# Mutations in a minibinder against vitelline membrane outer layer protein 1 homolog

A tryptophan in a loop offers the largest side chain at this site on vitelline membrane outer layer protein 1 homolog from Xenopus tropicalis. All structures and binding effects described here come from calculation, not experiment.

Target sequence: MLRLAPLGLLFCLLRVENGNGERKFIGVNNGGDLGYWSSAEFCPGALKARGFSLKVERRQKIGDDTALNGIKLFCGKDGSYSQDISITSAEGRWGKWTEPKWCSHGFLTQFALKHEDNFLVNDYTAANNILFRCSKGSELEGDGESWGAYGDWSATCAAGFSGIQTRVEEDQGKFNDDTSLNDVMFSC

Starting 68-residue minibinder: MTPAEKRIYAAGQALLRRSGEEENFDVEPVRALDTGELLVALLLKSTRVLFIYKLENGKLKKVAVQNA

Predicted starting complex, target first:
């Protein structure tokens, strides 16, 4: 008996992919559609994302605040708190990295993005914060902006995230040199 | 393509033009769901990820992100 596929599986069934291209990416429906997807970065070997830090820019009072300019994943084996191996993909130039947050056990497996309330993905693209789930279901919230709402959770990378790819916009207007992180995907 | 299919396909192309990423994506053929609702997919060629949209009130709404 044929089951109705999820909306995206119909396209997958029409495009058979075999071989070494098994790396899977997961994303969210509320990521912004502006800016450029940068090159993905991957944890070496079998290492997976154990924790994260956010790059947060606190702008001057005259200008608008920005939520995020980058996301850093710390690669390691289960139980590691090492920051020696990290991946970011693209990031904005400005801001400071927040104190790392770690899964107590296992790896980062799922995420959701926070945007301003009532945003439109085609018109306003910056993310305000990120929420992760760890292997056993505990949640880690980033130290980004406090305003806004989270969208739906991504699919799950059961074995943990192995990579990151960010969408970054560098020019938001004629006098705006600010960067913004508009979207992110993680690989399984 | 029907006129409705042409509209959603063109909306996908227009989104790519606004983003400046036309050369990094392909616009996939329009597909219909069992409900009759139309989907357009934008394929990011470098990673082969599909970004899948429907038209809702004249605007594209992203409904899925998945691997090709």

The starting binder packs against the target's Trp37, Phe25, Met185 and Phe11, and forms salt bridges with residues including its Asp33 and Asp183. Each candidate is made from and compared with the reference, the best design so far. All mutations are in the binder.

## Candidate 1: valine 49 to isoleucine

Changing valine 49 to isoleucine is computed to be unfavorable. Val49, on the third strand, packs against the target's Phe25 and Met185. The candidate cannot be placed with confidence, which suggests little room for even an extra methylene group.

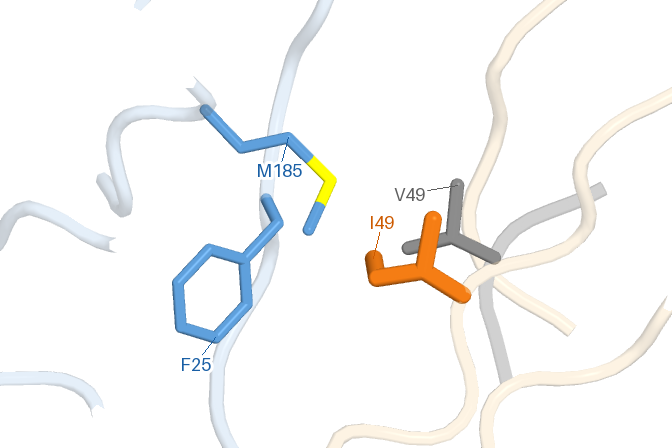
Valine 49 to isoleucine beside Phe25 and Met185, with the old side chain gray, the new one orange and target residues blue. Throughout, dashed lines are the polar contacts of just the one model drawn; the text counts only contacts that most of the models share.

## Candidate 2: lysine 62 to arginine

With lysine 62 changed to arginine, the modelled interface improves, and this candidate becomes the reference. On the fourth strand, Lys62 packs on the target's Asn29, hydrogen bonds to its Gly31 backbone and pairs with its Asp33 and Asp183. Arginine keeps these contacts and also hydrogen bonds to the target's Val28 backbone, while the backbone of binder Ala64 bonds to target Asn29. The broad guanidinium group probably serves these clustered acceptors better, despite the like charge of target Arg167 nearby.

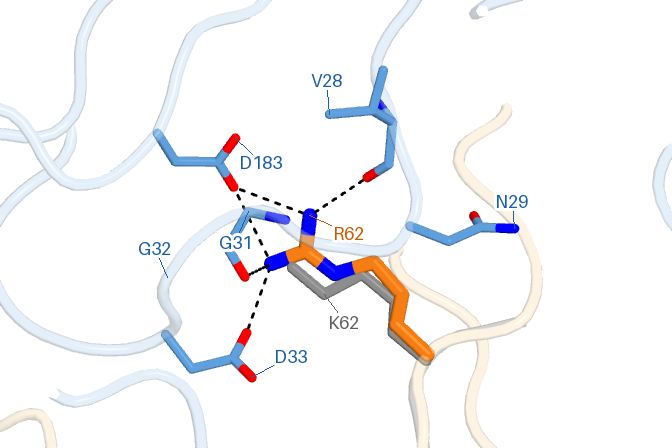
Lysine 62 to arginine with target Val28, Asn29, Gly31, Asp33 and Asp183.

## Candidate 3: arginine 18 to threonine

The mutation of arginine 18 to threonine is predicted to destabilize the complex greatly. From a binder loop, Arg18 hydrogen bonds to the target's Tyr124. Threonine may lack the reach or alter the loop, but no reliable pose emerges to settle this.

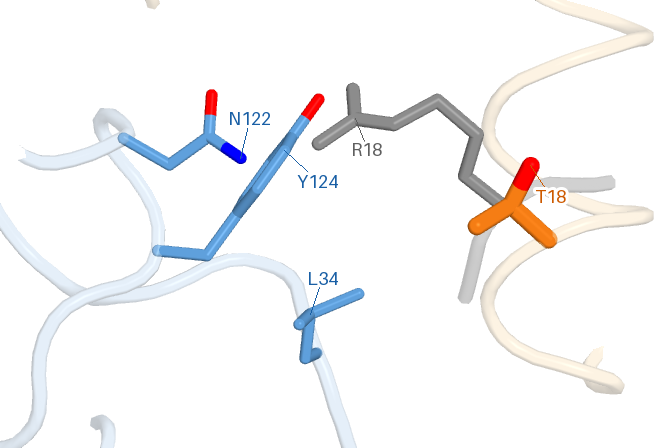
Arginine 18 to threonine near target Leu34, Asn122 and Tyr124.

## Candidate 4: leucine 44 to isoleucine, leucine 50 to proline

A candidate combining leucine 44 to isoleucine with leucine 50 to proline is predicted to bind far worse. Leu44, on the second strand, rests on the target's Trp37, while Leu50, on the third, grazes its Phe11. The new placement is uncertain. Proline lacks the amide hydrogen used in strand pairing and could disturb the sheet, though neither mutation is isolated.

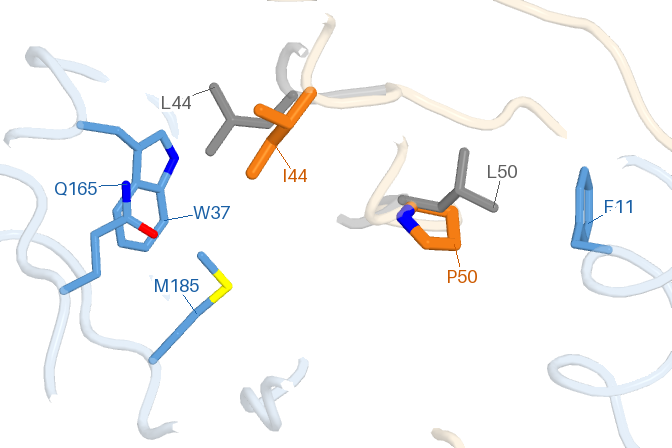
Leucine 44 to isoleucine and leucine 50 to proline, overlaid on the earlier pose, near target Phe11 and Trp37.

## Candidate 5: arginine 62 to serine, alanine 64 to threonine

When arginine 62 to serine accompanies alanine 64 to threonine, the modelled interface deteriorates sharply, leaving no dependable pose. Serine cannot reproduce the salt bridges to target Asp33 and Asp183. Threonine adds branching where the binder backbone bonds to target Asn29, so either mutation could contribute.

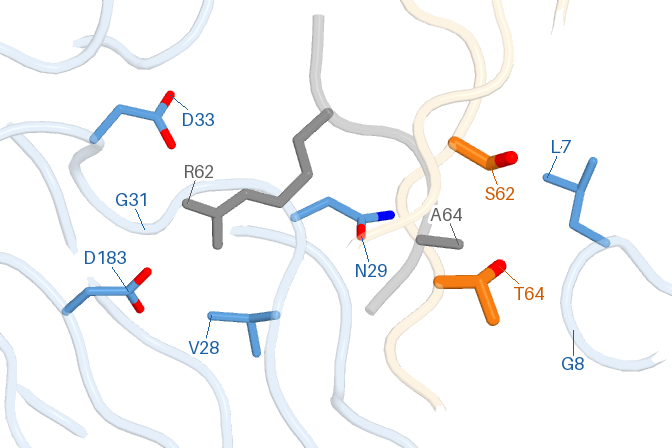
Arginine 62 to serine and alanine 64 to threonine, overlaid on the earlier pose, near target Asn29, Asp33 and Asp183.

## Candidate 6: threonine 47 to leucine

Changing threonine 47 to leucine is computed to be highly unfavorable. Thr47 lies in a loop and packs on the target's Phe25. Leucine is more hydrophobic, yet the complex is not confidently modelled, perhaps because this loop needs a compact residue.

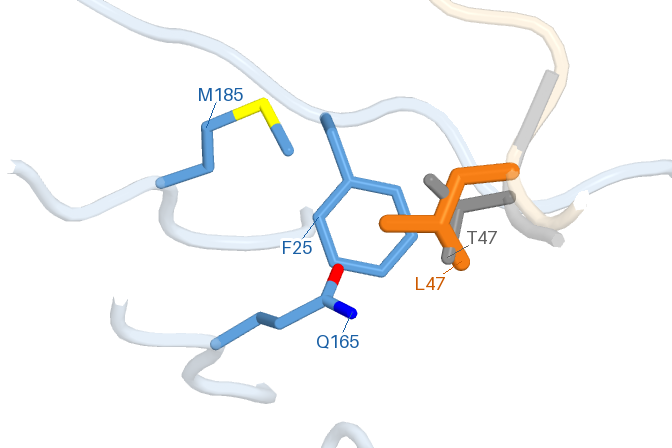
Threonine 47 to leucine beside target Phe25, Gln165 and Met185.

## Candidate 7: leucine 44 to tyrosine

With leucine 44 changed to tyrosine, the design is predicted to bind worse. Tyrosine retains the packing on target Trp37 and adds a hydrogen bond to its backbone, and binder Arg18 gains a salt bridge to target Asp123. These additions do not explain the decline; the larger ring may simply fit less well.

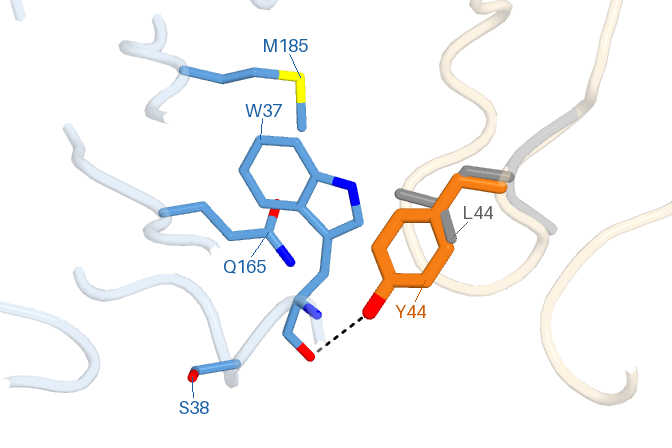
Leucine 44 to tyrosine beside target Trp37, Ser38, Gln165 and Met185.

## Candidate 8: leucine 50 to methionine, glutamine 66 to tyrosine

Together, leucine 50 to methionine and glutamine 66 to tyrosine are predicted to destabilize the complex severely. In the reference, Leu50 only brushes target Phe11, and Gln66, on the fourth strand, packs on target Gly8 and hydrogen bonds to its backbone. A rigid ring may not replace that flexible amide, but the pose is unresolved and the two effects cannot be separated.

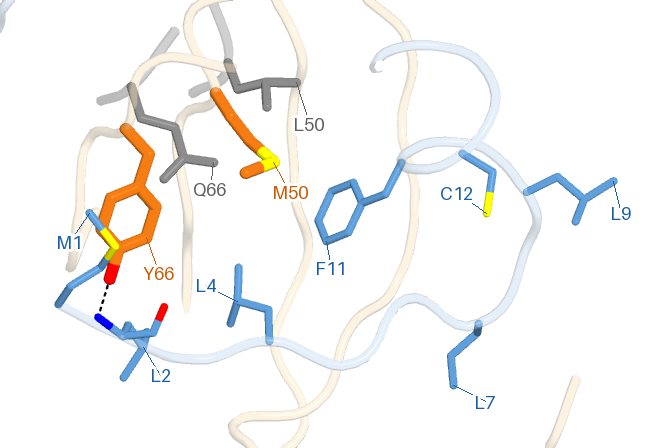
Glutamine 66 to tyrosine and leucine 50 to methionine near target Leu2, Leu7, Phe11 and Cys12.

## Candidate 9: tyrosine 53 to isoleucine

The modelled interface deteriorates greatly on changing tyrosine 53 to isoleucine. Tyr53, on the third strand, both packs on and hydrogen bonds to the target's Asp33. Isoleucine offers a carboxylate no side-chain donor, which may be why no convincing pose is found.

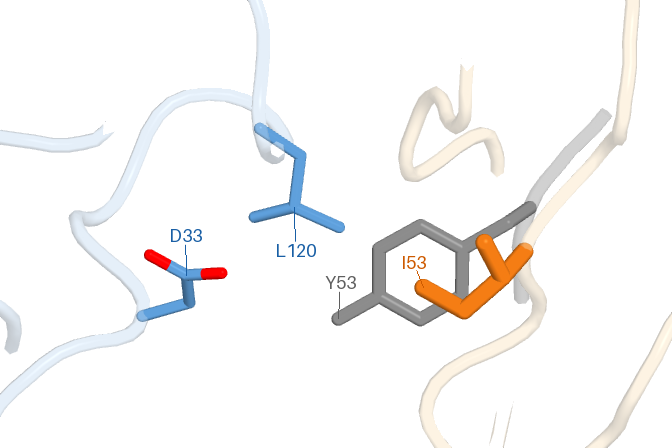
Tyrosine 53 to isoleucine near target Asp33 and Leu120.

## Candidate 10: threonine 47 to glutamine, arginine 62 to methionine

Pairing threonine 47 to glutamine with arginine 62 to methionine is computed to be very unfavorable. Glutamine lengthens the residue that sits on target Phe25, and methionine removes the charge facing target Asp33 and Asp183. Either could underlie the uncertain docking.

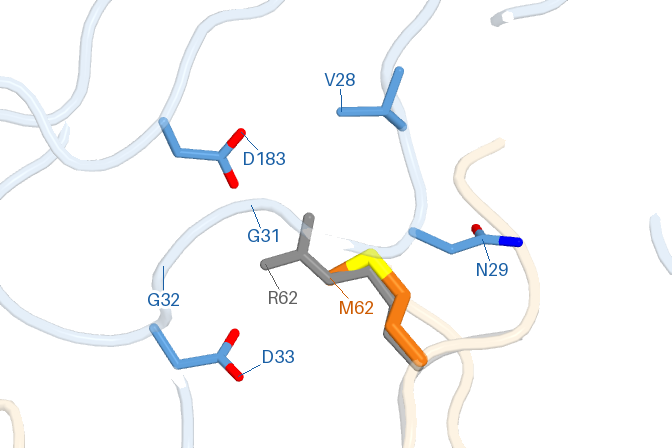
Arginine 62 to methionine, overlaid on the earlier pose, near target Gly31, Asp33 and Asp183.

## Candidate 11: leucine 60 to tyrosine

After mutation of leucine 60 to tyrosine, the design is predicted to bind much worse. Leu60, on the fourth strand, has only marginal contact with target Asn122, and the candidate has no trustworthy pose. So light a contact does not explain so large an effect.

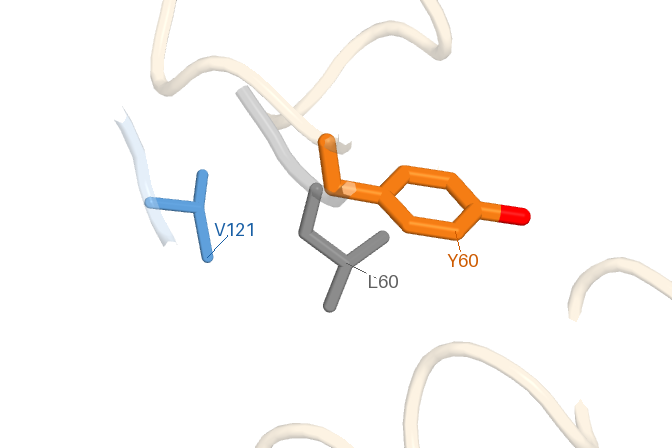
Leucine 60 to tyrosine near target Val121.

## Candidate 12: leucine 50 to alanine

Shortening leucine 50 to alanine is predicted to destabilize the complex. The faint contact with target Phe11 disappears and the pose shifts. Binder Glu5 now packs on target Leu7, binder Val30 packs on target Leu4, and the backbones of binder Arg31 and target Ala5 pair. These gains may be outweighed by lost packing around the truncated side chain.

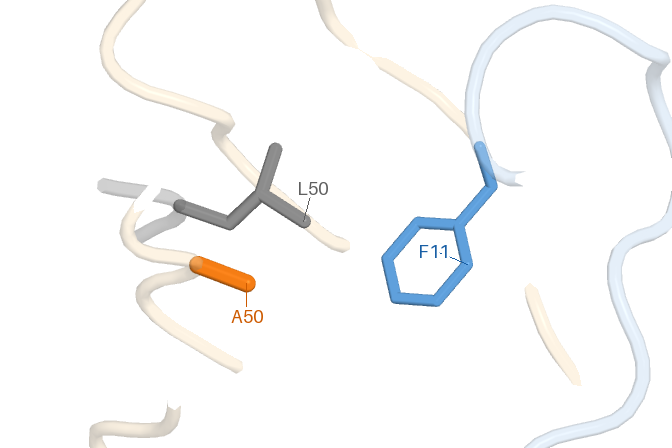
Leucine 50 to alanine beside target Phe11.

## Candidate 13: proline 29 to valine

Changing proline 29 to valine is computed to be favorable, and the candidate becomes the reference. Pro29, on the first strand, has no persistent target contact. In a shifted pose, Val29 packs on target Leu7 and pairs with its backbone, plausibly because valine suits strands and restores an amide hydrogen. The new contacts of binder Glu5, Val30 and Arg31 seen in candidate 12 also appear, so those alone are unlikely to explain the gain.

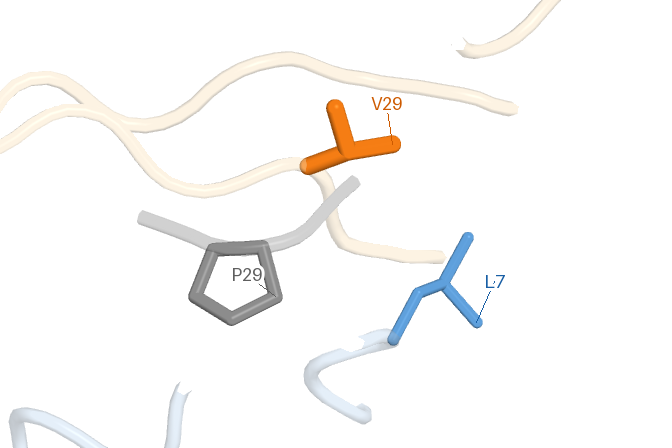
Proline 29 to valine beside target Leu7, with the old binder overlaid on the new pose.

## Candidate 14: proline 3 to glutamate

The mutation of proline 3 to glutamate is predicted to stabilize the complex and is carried forward. Neither residue makes steady target contact from this position in the binder's helix, and binder Arg18 loses its hydrogen bond to target Tyr124. The contacts therefore do not explain the gain, although glutamate often suits the start of a helix. That lost bond also seems an incomplete explanation for candidate 3.

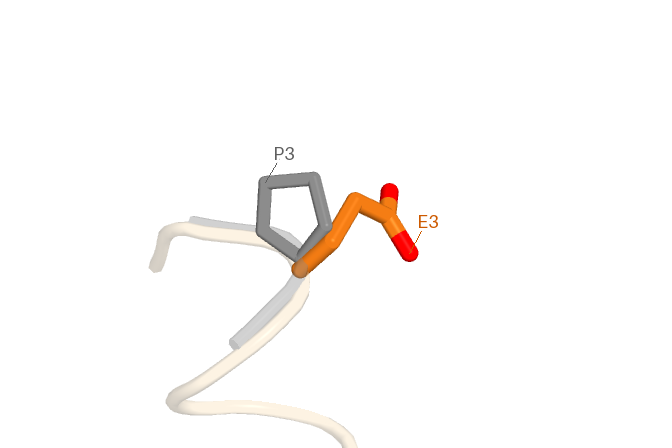
Proline 3 to glutamate, with no target residue close enough to be drawn.

## Candidate 15: arginine 62 to phenylalanine

On changing arginine 62 to phenylalanine, the modelled interface deteriorates drastically and the binder's position becomes uncertain. The ring can neither pair with target Asp33 and Asp183 nor donate hydrogen bonds to the backbone of target Val28 and Gly31. Made alone, this mutation suggests that bulk cannot substitute for charge and donors.

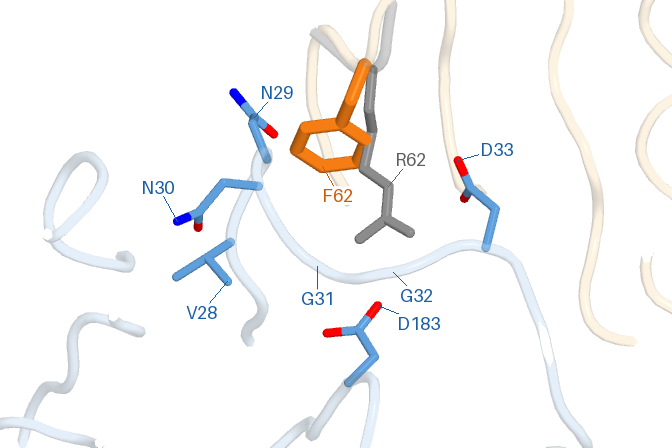
Arginine 62 to phenylalanine, overlaid on the earlier pose, near target Val28, Gly31, Asp33 and Asp183.

## Candidate 16: arginine 62 to asparagine, glutamine 66 to leucine

The design carrying arginine 62 to asparagine and glutamine 66 to leucine is predicted to bind far worse, with no well-defined pose. Asparagine is polar but short and neutral, probably a poor partner for the target's aspartates. Gln66 now packs on target Met1 and Leu2 and hydrogen bonds to the latter's backbone, which a leucine side chain cannot do. The individual effects remain unknown.

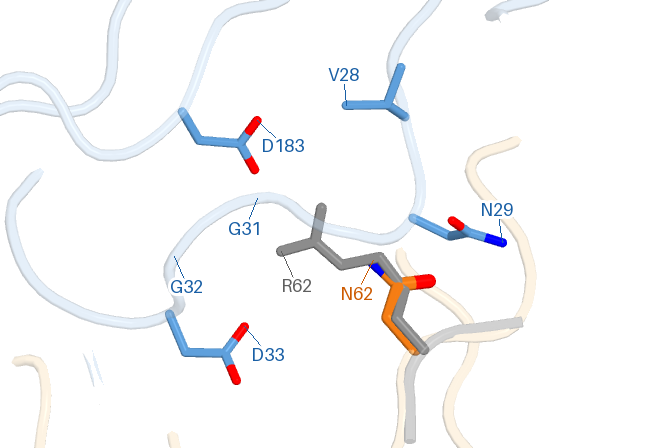
Arginine 62 to asparagine near target Val28, Gly31, Asp33 and Asp183.

## Candidate 17: valine 49 to tryptophan

Enlarging valine 49 to tryptophan is computed to be strongly unfavorable. Valine's packing on target Phe25 and Met185 gives way to a complex that cannot be reliably modelled. With the milder decline for isoleucine, this points to a tight size limit.

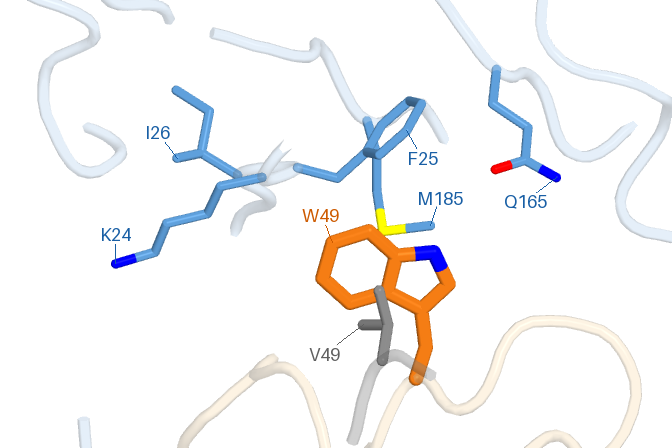
Valine 49 to tryptophan beside target Phe25, Gln165 and Met185.

## Candidate 18: serine 19 to proline, serine 46 to alanine

Combined, serine 19 to proline and serine 46 to alanine are predicted to stabilize the complex, giving a new reference. Both lie in loops. Ser19 packs on target Leu34, whereas Pro19 makes a backbone hydrogen bond to target Tyr36; Ala46 gives up a slight contact with target Gln165. Binder Arg17 gains packing on target Leu34 and a salt bridge to target Asp123, and binder Arg18 packs on Tyr36, while binder Glu21 loses its contacts with target Tyr36 and Trp37. Proline may fix a useful loop shape, but neither mutation can be credited alone.

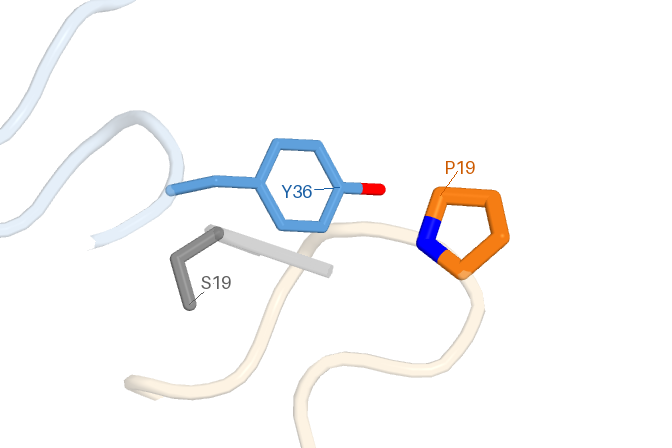
Serine 19 to proline beside target Tyr36, with the old binder overlaid on the new pose.

## The resulting design

Candidate 18 is the best overall, with a confidently modelled interface, and is predicted to bind far better than the start. It carries Glu3, Pro19, Val29, Ala46 and Arg62.

Final sequence: MTEAEKRIYAAGQALLRRPGEEENFDVEVVRALDTGELLVALLLKATRVLFIYKLENGKLKRVAVQNA

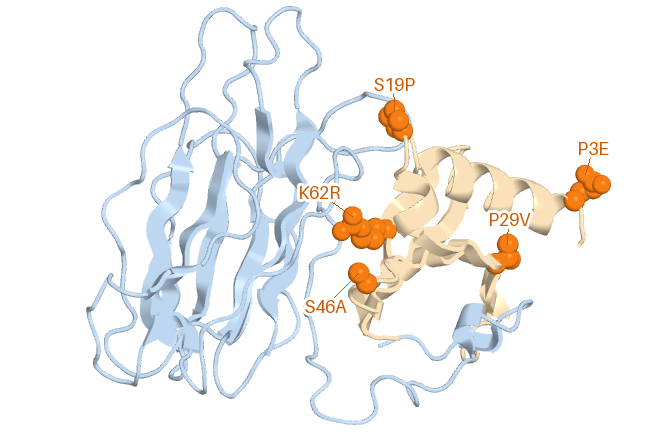
The final complex, with the target pale blue, the binder pale orange and side chains that differ from the start as orange spheres.

## What the target wants from a binder

At the target's acidic patch, the predictions favor arginine at binder position 62, reaching Asp33, Asp183 and neighboring backbone, with tyrosine at binder position 53 also bonding to Asp33. Every candidate with a neutral residue at position 62 is computed to be far less favorable, though most carry a second mutation.

Against target Phe25, Met185 and Trp37, they favor modest side chains: the binder's Thr47, Val49 and Leu44, beside its Phe51. Along the target's N-terminal segment, they favor a strand with its backbone free to pair, as at binder Val29. The best design also holds the target's Leu34, Tyr36 and Asp123 with a loop bearing Arg17, Arg18 and Pro19.

The predictions argue against enlarging binder positions 44, 47, 49 and 60, and against shortening the binder's Arg18 or Leu50, even where the existing contact looks light or a mutation adds a hydrogen bond.